The starting design was a 92-residue minibinder set against a ParB-like nuclease domain-containing protein from Actinokineospora.

Target sequence: MTGPSTPHPATHIGCHVFTFGTDRWCVTLAQELIAADPTAAEPHPHVGIGDLGVFLGGLVRIDPDHAMTRDLSLPLLIAPLPIGQGSVHVLIDGWHRVYRALSEGLTDLPAYVLTAATEQAARYPLPHYPRGPR

Starting binder: NEMIRITYETLKAFYPFLSPQDTSKLTPEDIVELMKKTFISFFEQNGIDVNSEEYKETVEGIAKEFLRRVKEEGMTPLEVLEELIEEYEKLQ

Folding the sequences together gives this model.
Amino acid sequence: MTGPSTPHPATHIGCHVFTFGTDRWCVTLAQELIAADPTAAEPHPHVGIGDLGVFLGGLVRIDPDHAMTRDLSLPLLIAPLPIGQGSVHVLIDGWHRVYRALSEGLTDLPAYVLTAATEQAARYPLPHYPRGPR
Amino acid sequence: NEMIRITYETLKAFYPFLSPQDTSKLTPEDIVELMKKTFISFFEQNGIDVNSEEYKETVEGIAKEFLRRVKEEGMTPLEVLEELIEEYEKLQ
Repeated sequence: MTGPSTPHPATHIGCHVFTFGTDRWCVTLAQELIAADPTAAEPHPHVGIGDLGVFLGGLVRIDPDHAMTRDLSLPLLIAPLPIGQGSVHVLIDGWHRVYRALSEGLTDLPAYVLTAATEQAARYPLPHYPRGPR
Repeated sequence: NEMIRITYETLKAFYPFLSPQDTSKLTPEDIVELMKKTFISFFEQNGIDVNSEEYKETVEGIAKEFLRRVKEEGMTPLEVLEELIEEYEKLQ
């Protein structure tokens, strides 16, 4: 239920936004929620990253020089995207860390898996309306 | 053909949602919903107008054929995805 939950993040500024399909999350707010409440996400010290390479470049634009500067000890953020009566896990933060880790031959990285409540609070209520820029 | 190339890349990127993620609780229609989200992201990133008729025909055609193979031919979602990837690979 969204009624009594945290106010929607539209007034939250300086946001780092991730978009998948028509869904959008404020990564910055998710990080703040975790910092304020350790139960906002489940920590997973070793999440496999080998299958994520196919997304690089297609889903997320990667700057290789920037990627090689990332701190791999900072946990990835994974959101439970609602689909039907269940959910699937979507990486919403840490794509440059994945790029670096794969480049270095690593097989896993630490991650937070957001609770459903945290995903809902960080989600933008209005869908992303995809329109080609050119 | 740029549409075929991007479709092929999108189908390959969709693979991890079916293996190793456990999507056994999703209906075939739920899986198509997830696939369409993946298509939007990949095509938009490649500068394709995802509201165009060409995009719509491509995605709806794939969705329809995916559902037909799962529901009418008794194939698993993963088996259908693997076939589609192979078919699009040969179209390039």

The binder's first helix placed Ala13, Pro16 and Phe17 against a largely hydrophobic patch that included the target's Phe20, Val54, Phe55 and Val88. Its second helix ran past the target's Ile83 and Gly21 toward Gly58 and Leu59, and the following loop reached target Pro130.

All structures and binding outcomes here were computed by a model, and none was measured. Each mutant was built on the best design so far, called the template, and compared with it.

## K37N

Binder Lys37, in the second helix, lay against the target's Phe20, Gly21, Leu81 and Ile83 and formed a salt bridge with Asp23. With asparagine there, the model judged the mutant less likely to bind. Asn37 hydrogen-bonded to the backbone of target Thr22 but no longer reached Asp23, Leu81 or Ile83. A short, neutral side chain probably could not replace lysine's combination of reach and charge.

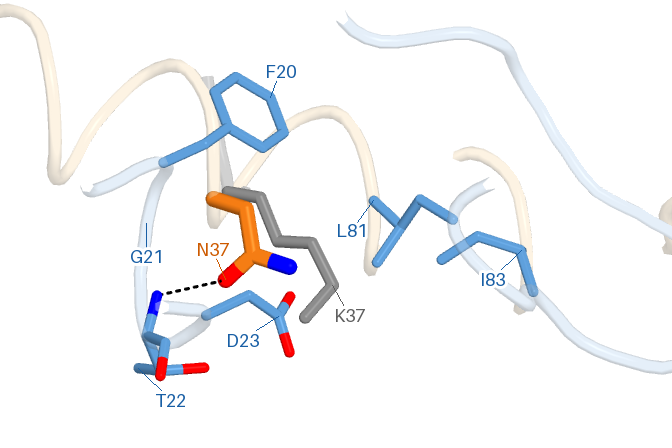
K37N, with the old side chain in gray, the new one in orange, and target residues including Phe20, Thr22 and Asp23 in blue. Throughout, dashed lines are the polar contacts of just the one model drawn; the description keeps to bonds found in a majority of the models.

## F42T

Further along that helix, Phe42 rested on the target's Phe55, Gly58 and Leu59. Swapping it for threonine left the predicted chance of binding about the same. Thr42 kept only Gly58, which suggests that the ring's other contacts were dispensable.

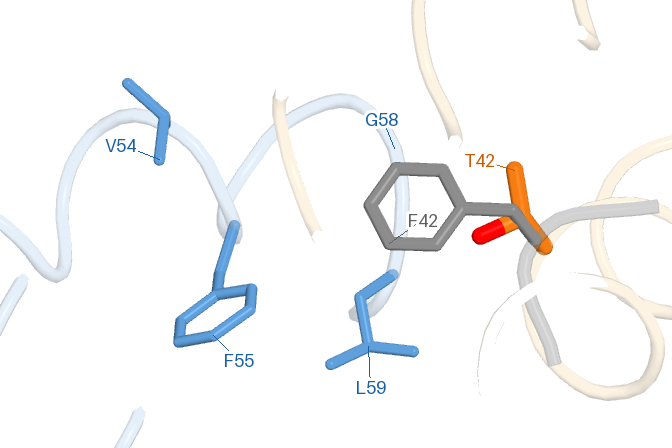
F42T beside target Phe55, Gly58 and Leu59.

## F17Y

In the first helix, Phe17 nestled among the target's Phe20, Phe55, Val88 and Val90. The tyrosine mutant was less likely to bind, by the model. Tyr17 lost Val90, and the binder's Ala13 and Thr38 also lost contacts. The added hydroxyl may have been a poor fit for such greasy surroundings.

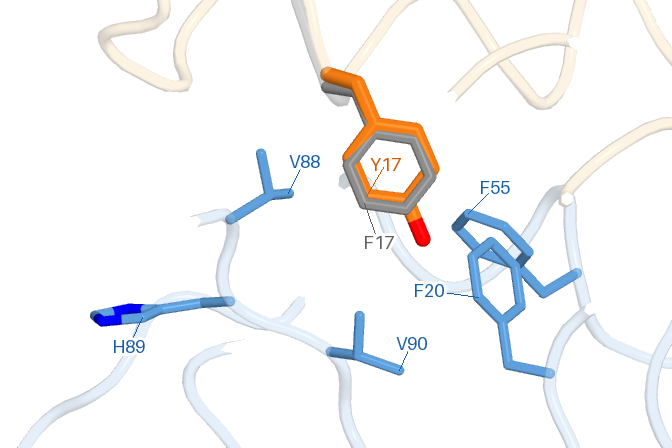
F17Y among target Phe20, Phe55, Val88 and Val90.

## K37Y

Tyrosine next replaced Lys37, the binder's salt-bridge partner for target Asp23. Binding became far less likely in the model. Tyr37 offered Asp23 a hydrogen bond without a countercharge and missed Ile83, while the binder's Phe17, Gln21 and Thr38 each gave up some packing. The rigid ring plausibly disturbed the wider fit.

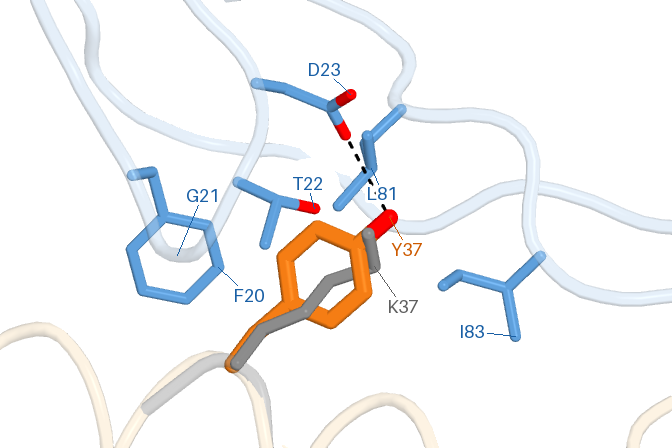
K37Y with target Phe20, Asp23, Leu81 and Ile83.

## I48Q

Binder Ile48, in the loop after the second helix, had no lasting contact with the target. Glutamine made the design neither more nor less likely to bind, by the model. It too stayed clear of the target, which probably explains the tolerance.

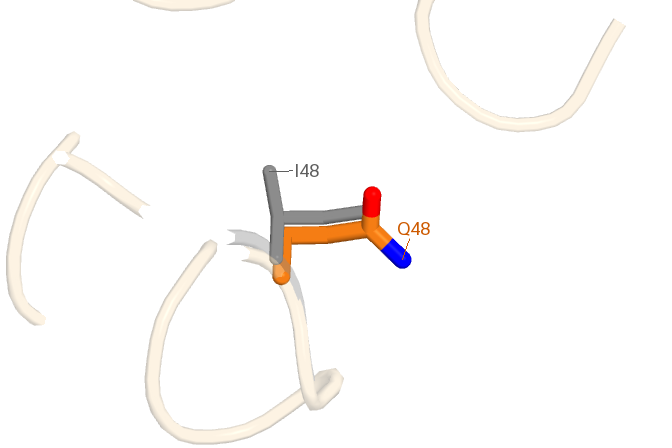
I48Q, with no target residue near enough to be drawn.

## N51I

In the same loop, Asn51 hydrogen-bonded to the backbone of target Pro130. The isoleucine mutant was predicted to be about as likely to bind as the template. Ile51 leaned on the target's Pro130 and Arg131, so either packing made up for the hydrogen bond or neither mattered much.

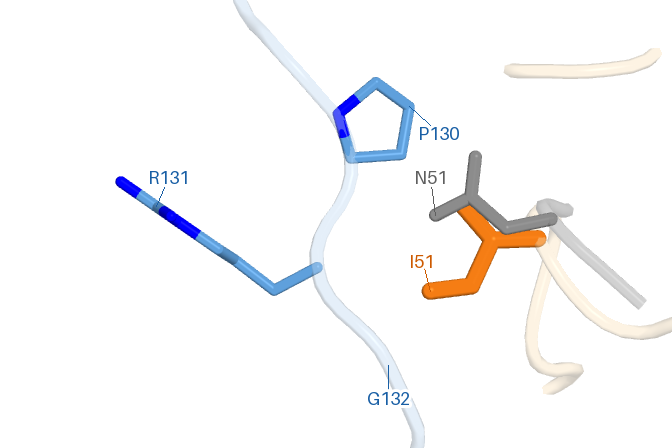
N51I near target Pro130, Arg131 and Gly132.

## F17M

Methionine took the place of Phe17 in the target's hydrophobic patch. The model's odds of binding hardly moved. Met17 retained the target's Phe20 and Phe55 while letting go of Val88 and Val90. Losing Val90 was therefore unlikely to explain the tyrosine result, and nonpolar character seemed to matter more than a ring.

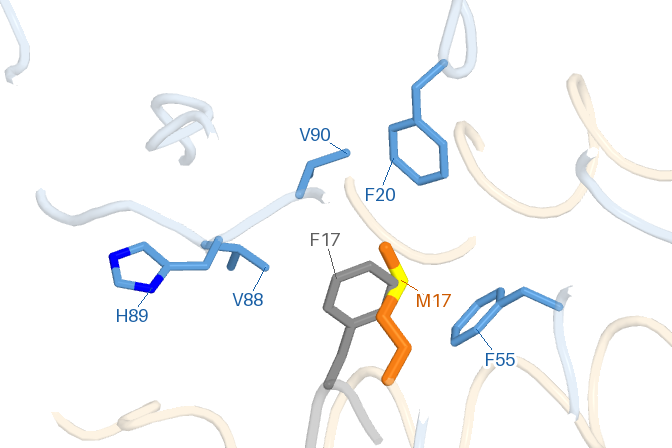
F17M against target Phe20, Phe55, Val88 and Val90.

## I40F

Ile40, in the binder's second helix, touched target Gly21. Phenylalanine here lowered the modelled likelihood of binding. Phe40 added contacts with the target's Thr22 and Pro130, but binder Lys37 came away from Gly21. The larger side chain may have crowded its neighbor, despite touching more of the target itself.

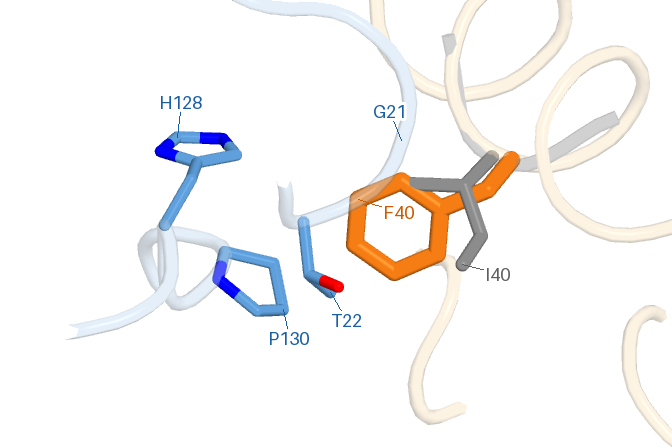
I40F with target Gly21, Thr22, His128 and Pro130.

## E44D

Glu44, one helical turn on, lay against the target's His128 and Pro130 and hydrogen-bonded to His128 and the Arg131 backbone. Shortening it to aspartate made no real difference to predicted binding. Asp44 kept only Pro130, implying that those hydrogen bonds contributed little.

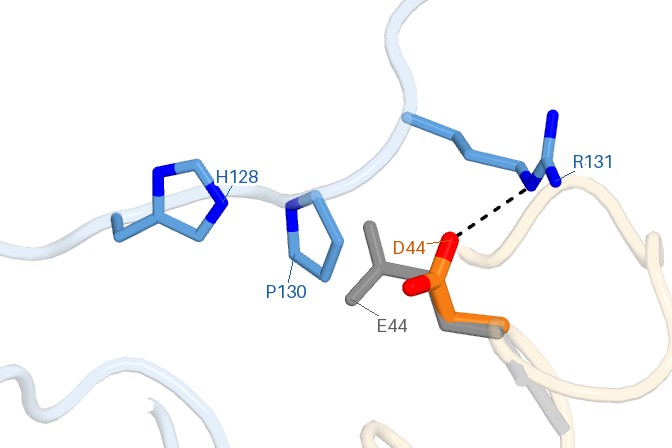
E44D beside target His128, Pro130 and Arg131.

## A13G, Q21N and K37R

This mutant combined substitutions at Ala13, which touched the target's Val54 and Phe55; loop residue Gln21, which hydrogen-bonded to the backbone of target His89; and Lys37, paired with target Asp23. By the model, it was far less likely to bind.

Gly13 only grazed its former partners, and Asn21 had no persistent contact. Arg37 preserved the salt bridge but lost the target's Gly21 and Ile83. No single substitution could be blamed, though keeping the charge was evidently not enough to protect this combination.

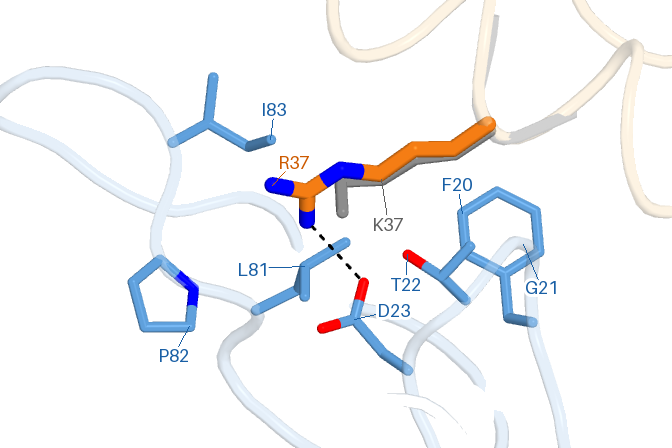
K37R with target Phe20, Gly21, Asp23, Leu81 and Ile83.

## P16V

Pro16, in the binder's first helix, sat against the target's Asp51 and Val54. With valine in its place, the design was more likely to bind, by the model, and became the new template.

Val16 kept those partners and also reached target Phe55, probably filling out the hydrophobic patch. Removing proline also restored a backbone NH, which may have let the helix settle differently. Elsewhere, binder Gln21 picked up Val88 and binder Lys25 met Gln85 and Gly86. Lys37 lost Ile83, so that particular contact appeared not to be essential.

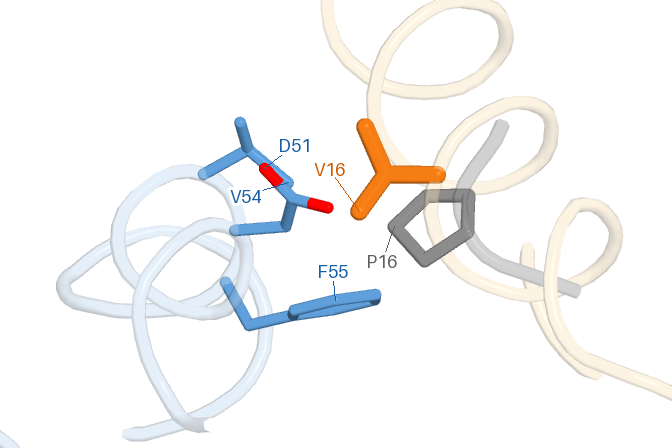
P16V against target Asp51, Val54 and Phe55.

## A13W, K25N and F42Y

On the Val16 template, Ala13 touched the target's Val54 and Phe55, loop residue Lys25 touched Gln85 and Gly86, and Phe42 touched Phe55, Gly58 and Leu59. Changing them to tryptophan, asparagine and tyrosine, respectively, gave a mutant the model found less likely to bind.

Trp13 traded Val54 for Phe20 and Leu59, Tyr42 lost Phe55, and Asn25 merely brushed the target. The enlarged rings may have competed for room around Leu59, but their effects could not be separated from that of K25N.

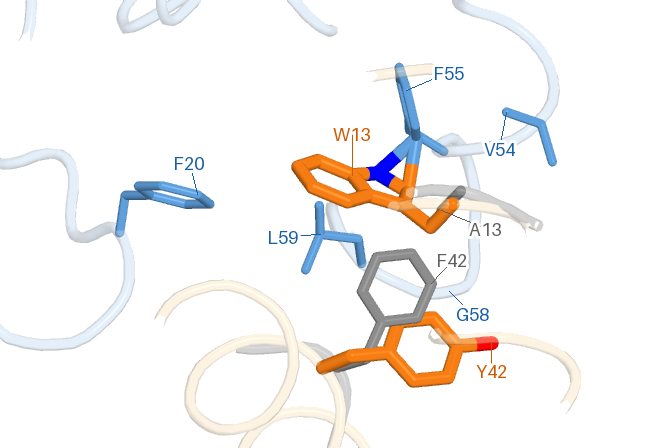
F42Y and A13W around target Phe20, Val54, Phe55 and Leu59.

## D30K

Asp30, early in the binder's second helix, rested on target Ile83. Reversing its charge with lysine left the design about as likely to bind in the model. Lys30 kept Ile83 and added Gly84. Neither variant formed a salt bridge to the target, which probably made the charge unimportant.

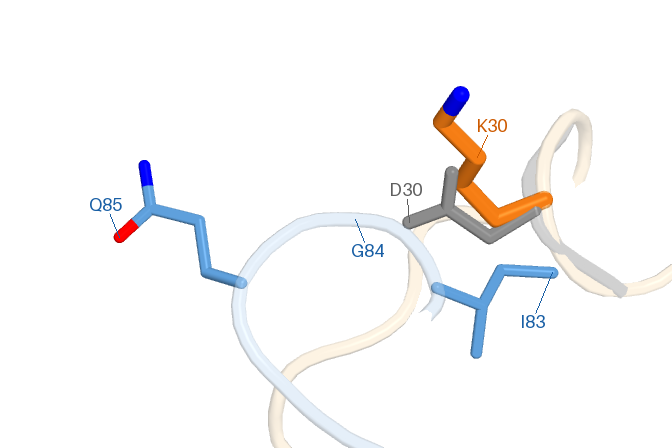
D30K near target Ile83, Gly84 and Gln85.

## E33D

Binder Glu33 also leaned on target Ile83. The prediction was essentially unchanged with aspartate. The shorter side chain scarcely reached Ile83, suggesting that this contact was peripheral.

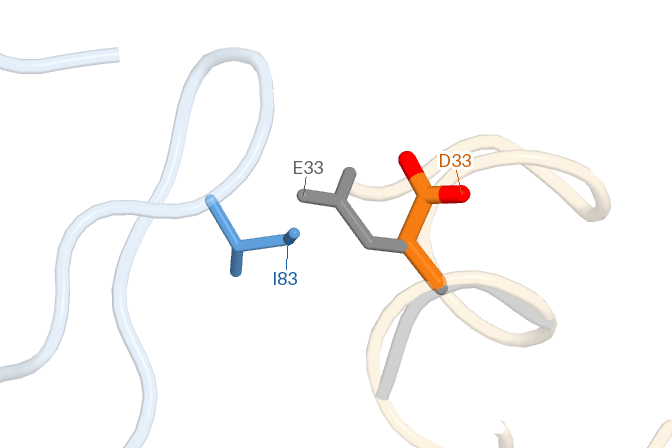
E33D beside target Ile83.

## E9R, S41N and Q45N

Glu9, in the first helix, had no stable target contact. In the second helix, Ser41 hydrogen-bonded to the backbone of target Gly21, and Gln45 lay against the target's Gly58 and Arg61. With arginine at 9 and asparagine at both 41 and 45, the model rated binding more likely, and this mutant took over as the template.

Asn41 hydrogen-bonded to the target backbone at Thr19, Gly21 and Leu59 while touching Phe20 and Leu59. Asn45 bonded to the backbone of Gly58 and Leu59, and to Arg61. Arg9 only skimmed the surface near Val54 and Gly57, and binder Glu44 lost its hydrogen bonds to the target. Asparagine's amide can both donate and accept, which suits exposed backbone. The new network was thus a plausible cause, although no substitution was tested alone.

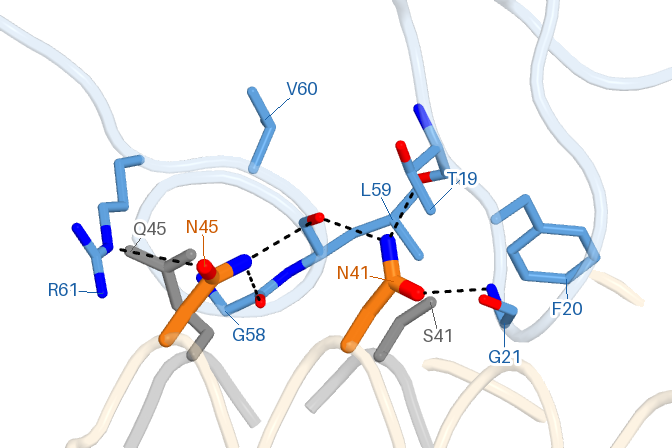
S41N and Q45N with target Thr19, Gly21, Gly58, Leu59 and Arg61.

## A13Y, E33M and N45D

These substitutions replaced Ala13, against the target's Val54 and Phe55; Glu33, against Ile83; and Asn45, bonded to Gly58, Leu59 and Arg61. The modelled chance of binding fell.

Tyr13 shifted from Val54 to Leu59, and Met33 stayed on Ile83. Asp45 gained a salt bridge with Arg61 but lost the bonds to the Gly58 and Leu59 backbone, and binder Asn41 lost its own bond to Leu59. Aspartate lacks the amide's donor group, which may have weakened the network, though tyrosine's bulk could also have been responsible.

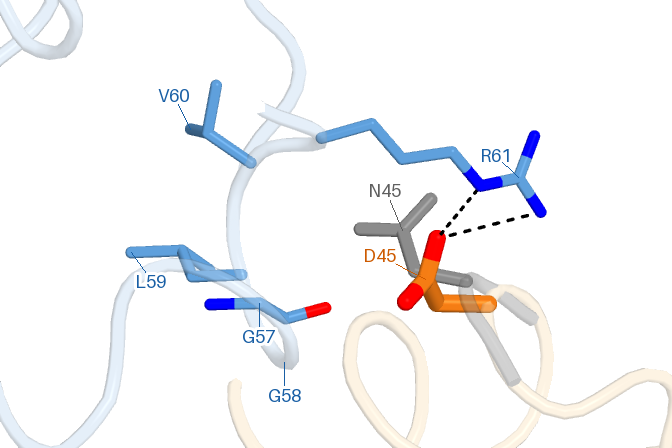
N45D with target Gly58, Leu59 and Arg61.

## K12L, L26V and N46Q

The binder's Lys12, in the first helix, and Asn46, in the second, made only glancing contact with the target, at Val54 and at Gly57 and Gly58 respectively. Loop residue Leu26 rested on the target's Ile83 and Gly86. Together, the substitutions left binding about as likely as before, by the model.

Leu12 and Gln46 remained marginal, and Val26 drew back to a faint touch on Ile83. Binder Lys25 gained a backbone-to-backbone hydrogen bond with target Gln85, which may have offset the lost packing.

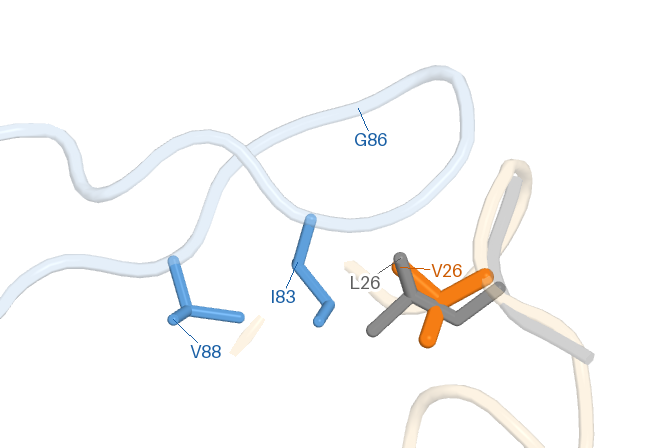
L26V near target Ile83, Gly86 and Val88.

## V16T

Binder Val16, against the target's Asp51, Val54 and Phe55, was replaced by the similarly shaped threonine. The model saw little to choose between mutant and template. Thr16 kept the same partners, suggesting that shape, or simply the absence of proline, counted for more than being fully nonpolar. Binder Asn45 lost its hydrogen bond to target Arg61 at no apparent cost.

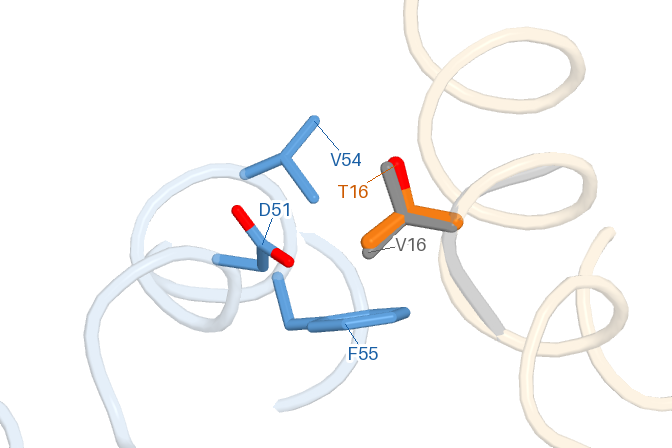
V16T against target Asp51, Val54 and Phe55.

## The final design

The best design carried P16V together with E9R, S41N and Q45N. By the model, it was far more likely to bind than the starting design, and its interface was predicted with confidence.

Final binder: NEMIRITYRTLKAFYVFLSPQDTSKLTPEDIVELMKKTFINFFENNGIDVNSEEYKETVEGIAKEFLRRVKEEGMTPLEVLEELIEEYEKLQ

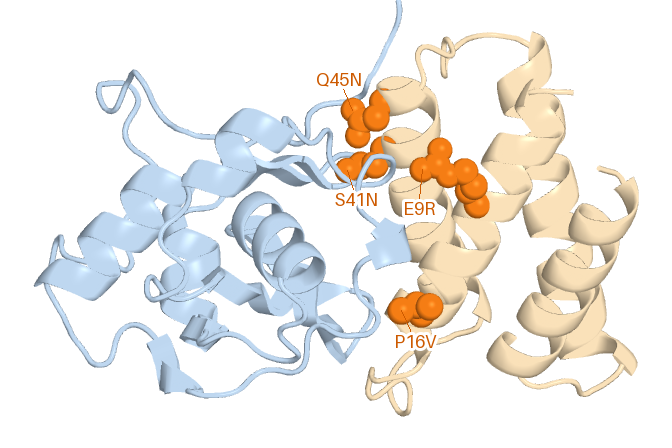
The final complex, with the target in pale blue, the binder in pale orange and the side chains that differ from the start as orange spheres.

## What this target wants

The predictions favor a compact fit against the target's Phe20, Val54 and Phe55. That means phenylalanine or methionine at binder position 17 rather than tyrosine, and valine or threonine at 16 rather than proline. Alanine is the cautious choice at 13, since glycine and large aromatics appeared only in combinations that fared worse.

Along the second helix, they favor lysine at 37, where it can lie across target Phe20 and pair with Asp23. Asparagine and especially tyrosine are best avoided there, as is phenylalanine at 40. They also favor asparagines at 41 and 45, bonding to the target backbone at Thr19, Gly21, Gly58 and Leu59, though that support comes from a combination that included Arg9.

Binder positions 30, 33, 42, 44, 48 and 51 each tolerated the single substitution tried. Overall, the predictions favor well-fitted packing and amides matched to the target's backbone over added bulk.